Researcher: How does a small protein grip a helical surface where greasy leucines and methionines lie among charged side chains? The target is an antitoxin VbhA domain-containing protein from Polyangiaceae.

Its sequence, possibly a single domain, is MRSKTETVAGLRRMLNEMLAARERGESAPRLSRTQGYMDGYMRALLDSGQVTRQELLEIVAVERARVSGPATAEIHPASLSA

The starting minibinder is PTFREQVYELPDEEIARLIPPDSRVLAELFAESTSLEEKRIIIDFMIDAFPGFEEAAREVLRRR

Predicted complex (target, then binder):
């Protein structure tokens, strides 16, 4: 039994793990394995209709900003919580 | 200009070629997007998460 809230949380955890592993300097092969898991998860969510493409991209953007911080890119100001 | 800004300015076809083949969903979303903002979301994530994408993009920029 899987709600949309649980589905979104699962995607967020996978994105978090991938970005955190990159920050820890994990090897390229290990990052590639996580990338494959993420790709399969995203595909399942989109194909089942549990998230729209826009929702998926918003989740990606928010999680990247939370893990990596403002990237000095122009999409920064709304991501600052303080 | 920054590395990110230089990548944003690459032609979409070139950026699509840099997306790792194992990231098929993100490649499809990039190709389907008509929004500059959505494309930048994908590019930003690729740079931060995939060192292979970052390395390939830097190489393309060096050769220009």

Modeller: All structures and outcomes here are computed, not measured. Each design makes substitutions in the best binder so far, the reference, and they carry forward only if it improves on that reference.

Researcher: Would the binder bind better or worse after P20I, R24K and E38R?

Modeller: Worse, by prediction. Binder Glu38 pairs with target Arg53, whereas arginine loses that salt bridge and hydrogen-bonds to target Gln54. Charge reversal is a plausible cost, though position 24 also loses its backbone bond to target Asp39.

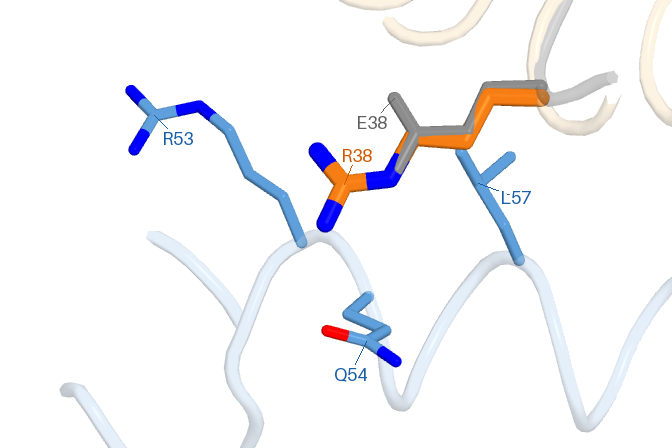
E38R near target Arg53, Gln54 and Leu57, with the old side chain gray, the new orange and target residues blue. Each close-up shows one of several predicted models, with close polar atoms joined by dashes; the discussion ignores those that don't recur across predictions.

Researcher: How's binding affected by P1M, T2S, A49N and P51E?

Modeller: Very negatively, in the prediction. In the reference, Ala49 touches target Met18, and Pro51 rests against target Arg22 and Leu31. Polar replacements may suit these spots poorly, but no reliable pose emerges to explain the loss.

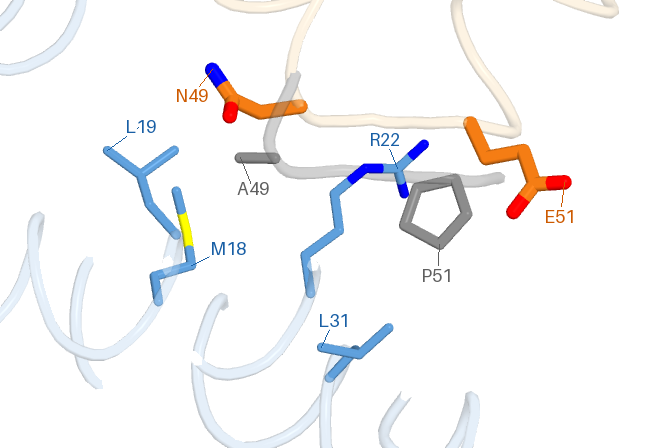
A49N and P51E with target Met18, Leu19, Arg22 and Leu31.

Researcher: Characterise the effect of P20I, L29Q, F45L and F50L on binding.

Modeller: Unfavourable: predicted binding suffers greatly. Binder Phe45 fills a largely hydrophobic patch, and leucine there no longer reaches target Met38 or Arg64. Leu50 loses target Met18, and Gln29 leaves target Leu57. Thinner nonpolar packing probably contributes.

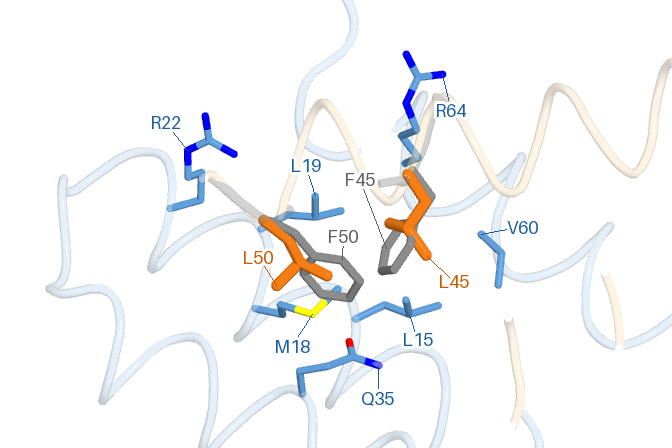
F45L and F50L with target Leu15, Met18, Leu19, Gln35 and Val60.

Researcher: Would binding be better or worse after I15V, E37R and F50Y?

Modeller: Neither, it is predicted to be similar, so the reference stays. Binder Arg37 gains a salt bridge to target Glu58, Tyr50 keeps phenylalanine's contacts with target Met18 and Gln35, and Val15 has no lasting contact.

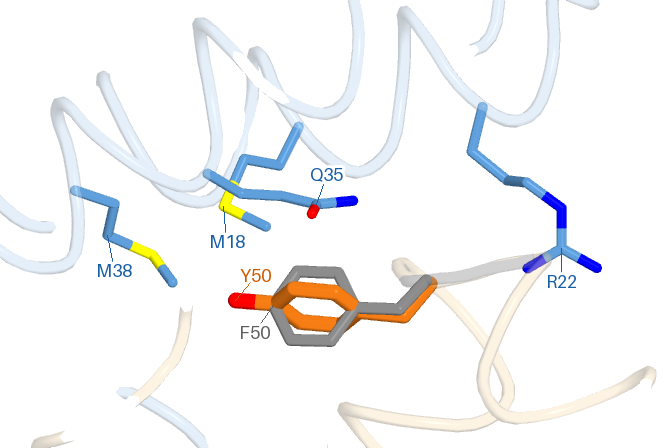
F50Y with target Met18 and Gln35.

Researcher: How's binding affected by D22A, R24Q, A49N and E54G?

Modeller: Negatively, with a large predicted drop. Gly54 cannot keep the salt bridge to target Arg22. Asn49 shifts from target Met18 to Leu15, and binder Phe45 loses target Met18 and Leu19, suggesting that the polar amide disturbs this patch.

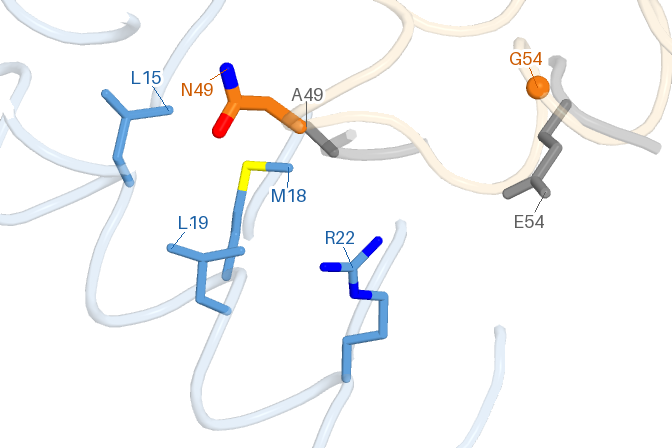
A49N and E54G with target Leu15, Met18, Leu19 and Arg22.

Researcher: Characterise the effect of L26F, E37R and F50Y.

Modeller: Favourable: predicted binding improves, and this becomes the reference. Phe26, on the binder's third helix, keeps leucine's contact with target Met42 and also reaches Val60. The other two substitutions make little difference alongside I15V, so the larger ring is the likeliest source of the gain.

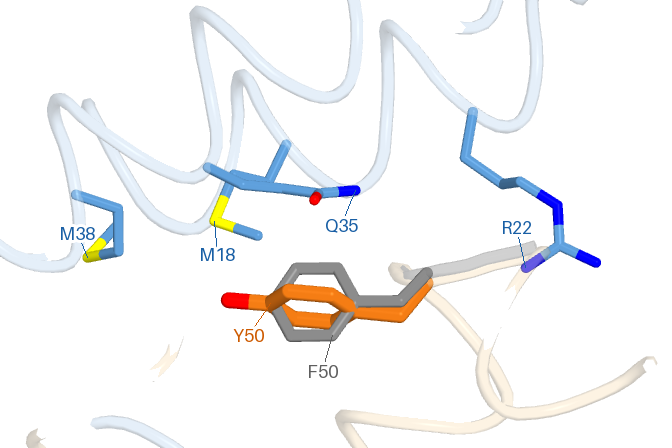
F50Y with target Met18, Arg22, Gln35 and Met38.

Researcher: Would it bind better or worse after F45A, I47F and A49Y?

Modeller: Worse, the prediction says. Ala45 gives up target Leu15, Met18 and Leu19. Binder Tyr49 reaches all three, but apparently a ring supplied from there does not compensate. Phe47 keeps the backbone bond to target Arg22.

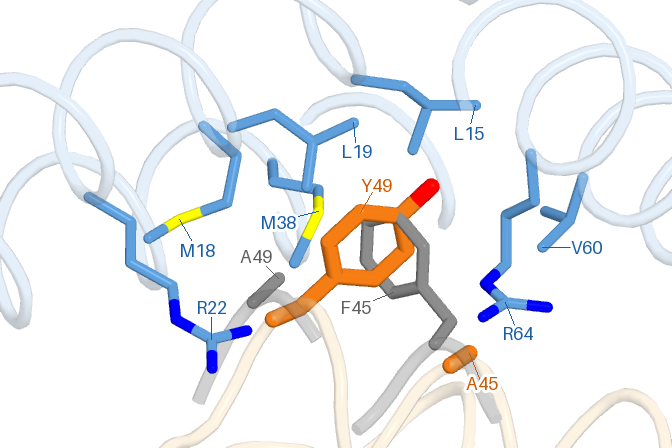
A49Y and F45A with target Leu15, Met18, Leu19 and Val60.

Researcher: How's binding affected by L29G, E38Y, D44E and D48N?

Modeller: Very negatively, as modelled. Gly29 loses target Leu57, Tyr38 loses the salt bridge to target Arg53, and Asn48 loses both the bridge to target Arg64 and the backbone bond to target Arg22. Glu44 keeps its own bridge, so the others seem likelier causes.

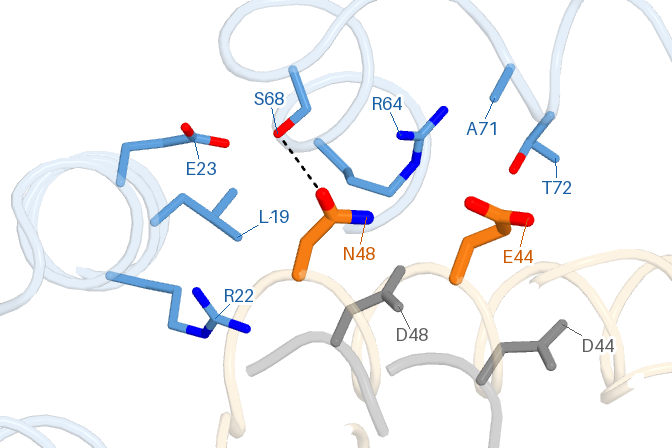
D48N and D44E with target Arg22 and Arg64.

Researcher: Characterise the effect of E32Y, A49I and Y50M.

Modeller: Unfavourable: computed binding falls sharply. Tyr32 settles against target Arg53 and Ile49 adds target Leu19, but Met50 loses target Met18. Binder Ile47 and Pro51 also lose contacts with target Arg22, perhaps because bulk at 49 displaces them.

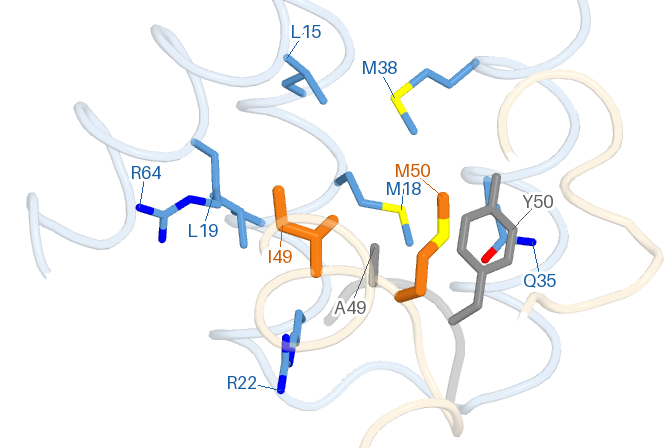
A49I and Y50M with target Met18, Leu19, Arg22 and Gln35.

Researcher: Better or worse after E38I, D48Q and A49M?

Modeller: Much worse, by prediction. Removing both acids costs their salt bridges to target Arg53 and Arg64, which Gln48's hydrogen bonds seemingly cannot replace. Binder Met49 gains target Leu19 while Phe45 loses it.

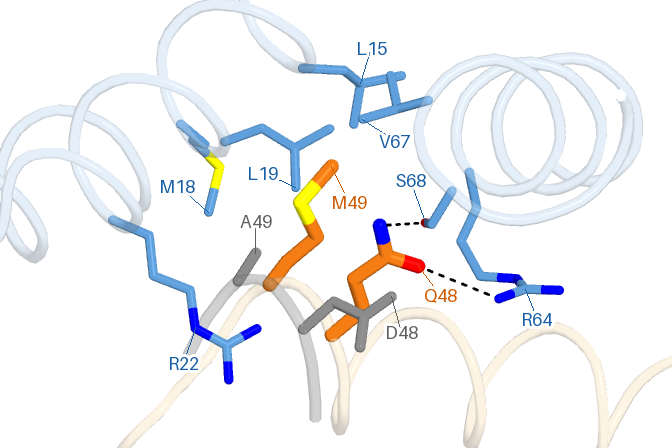
D48Q and A49M with target Met18, Leu19, Arg64 and Ser68.

Researcher: How's binding affected by V25Y, E38Y and A49V?

Modeller: Negatively: it is expected to weaken greatly. Tyr25 hydrogen-bonds to target Asp47 but abandons valine's contacts with target Met42 and Asp39. Tyr38 forfeits the bridge to target Arg53, and Val49 adds target Gln35. The new polar contacts look like a poor trade.

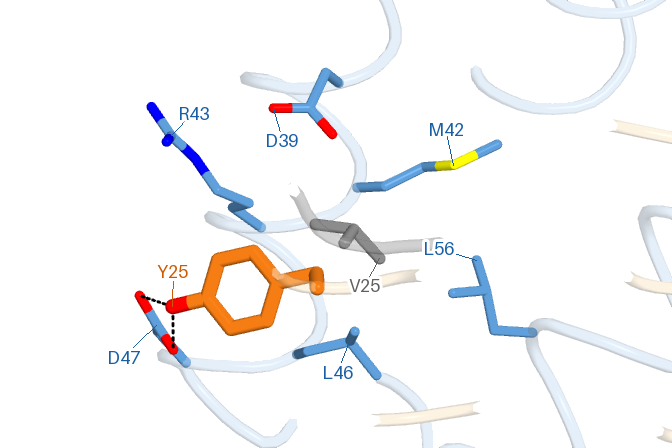
V25Y with target Asp39, Met42, Arg43 and Asp47.

Researcher: Characterise the effect of R24Y, I42L and P51V.

Modeller: Unfavourable: modelled binding suffers. Binder positions 24 and 42 keep their contacts, while Val51 leaves target Arg22 for Ala28 and Gln35. Proline's rigidity may help place the start of the binder's last helix.

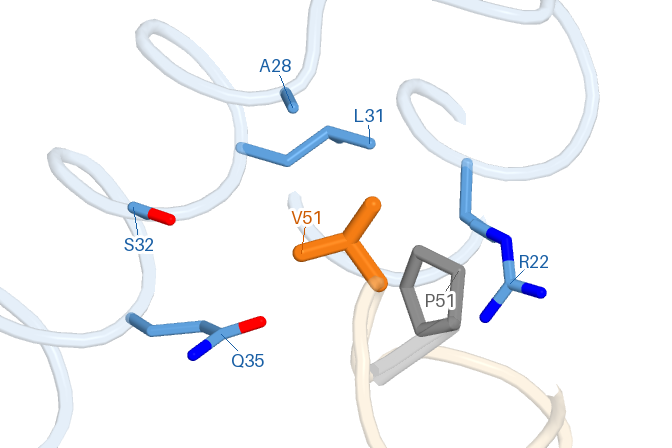
P51V with target Arg22, Ala28, Leu31 and Gln35.

Researcher: Would it bind better or worse after E9R, I15V, R24K and V60A?

Modeller: Better, by prediction, and all four enter the reference. Lys24 keeps the backbone bond to target Asp39, and the others make no lasting target contact, so the interface does not explain the gain.

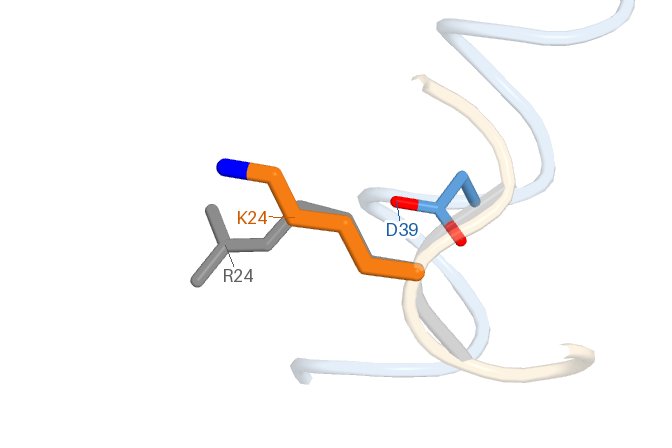
R24K with target Asp39.

Researcher: How's binding affected by E32D, I47V and E54I?

Modeller: Very negatively, as computed. Binder positions 32 and 47 behave much as before, but Ile54 only grazes target Arg22, where glutamate forms a salt bridge. That is the likeliest cost, though binder Ala49 also loses target Met18.

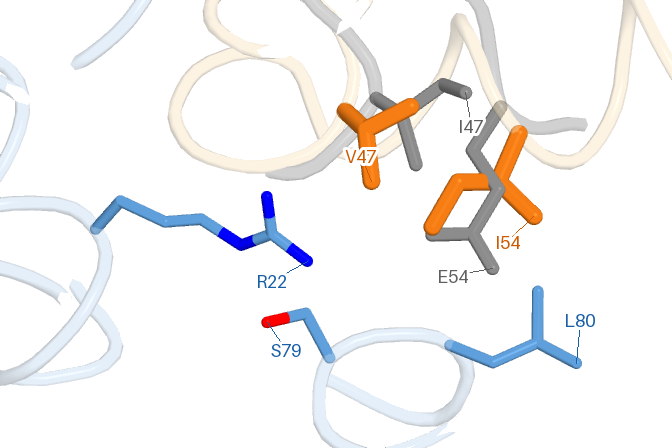
E54I and I47V with target Arg22, Ser79 and Leu80, the old binder overlaid on the new pose.

Researcher: Characterise the effect of A16V, P20G and R64Q in the binder.

Modeller: Favourable: predicted binding improves, making this the reference. None of these positions steadily touches the target. Binder Ser23 gains a hydrogen bond to target Asp39, which Val25 now also leans against. Gly20 might let that segment settle differently, but its effect is not isolated.

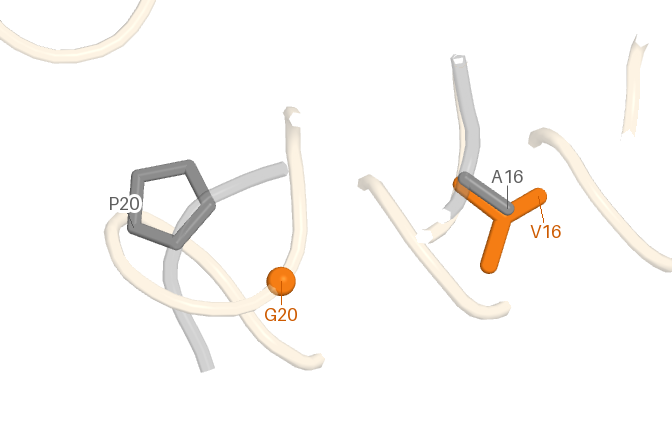
A16V and P20G, the old binder overlaid on the new pose, with no target residue near enough to draw.

Researcher: Better or worse after K24V, E38Q, I47E and E54A?

Modeller: Far worse, in the prediction. The backbone bonds from binder positions 24 and 47 survive, but Gln38 and Ala54 lose the bridges to target Arg53 and Arg22. Glutamine still touches target Leu57, suggesting that shape without charge is insufficient.

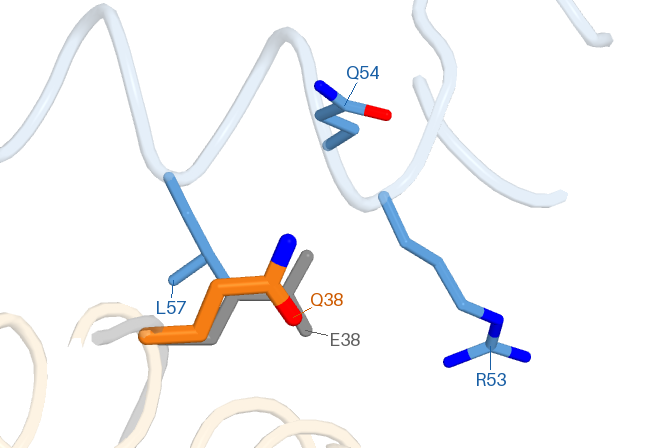
E38Q with target Arg53, Gln54 and Leu57.

Researcher: How's binding affected by R17D, D22K, I41K and P51E?

Modeller: Negatively, with a steep predicted fall. Lys41 loses isoleucine's contacts with target Leu57 and Val60, plausibly because charge suits that greasy surface poorly. Glu51 leaves target Arg22, and binder Arg37 loses its bridge to target Glu58.

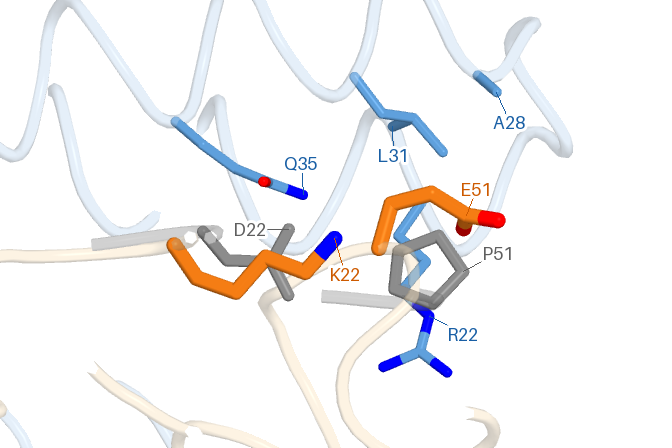
P51E and D22K with target Arg22, Ala28, Leu31 and Gln35.

Researcher: Which design is best overall?

Modeller: The one carrying E9R, I15V, A16V, P20G, R24K, L26F, E37R, F50Y, V60A and R64Q. It is predicted to bind far better than the start, with a confidently modelled interface.

Its sequence is PTFREQVYRLPDEEVVRLIGPDSKVFAELFAESTSLREKRIIIDFMIDAYPGFEEAAREALRRQ

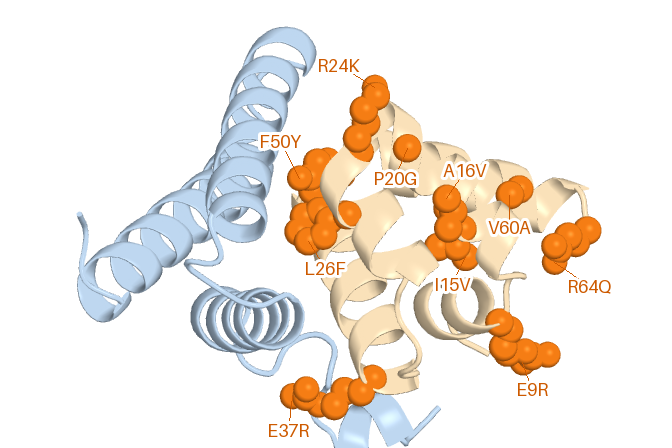
The final complex, with the target pale blue, the binder pale orange and side chains that differ from the start as orange spheres.

Researcher: What does this target want from a binder?

Modeller: The predictions favour a hydrophobic centre: Phe45 against target Leu15, Met18, Leu19 and Val60, Ile41 and Ile42 against target Leu57, Val25 against target Met42, and Phe26 spanning target Met42 and Val60. Beside it, they favour a small Ala49, an aromatic ring at 50 and Pro51.

Around that centre, they favour binder acids facing target arginines: Glu38 to Arg53, Asp44 and Asp48 to Arg64, and Glu54 to Arg22. Binder positions 24 and 47 bond through their backbones, so those bonds tolerate varied side chains.

Avoid removing the charge at binder positions 38, 48 or 54, shrinking Phe45, enlarging Ala49, replacing Pro51 or putting charge at 41. Every design doing so is predicted to bind worse, although the substitutions come in groups, so each position's share remains an inference.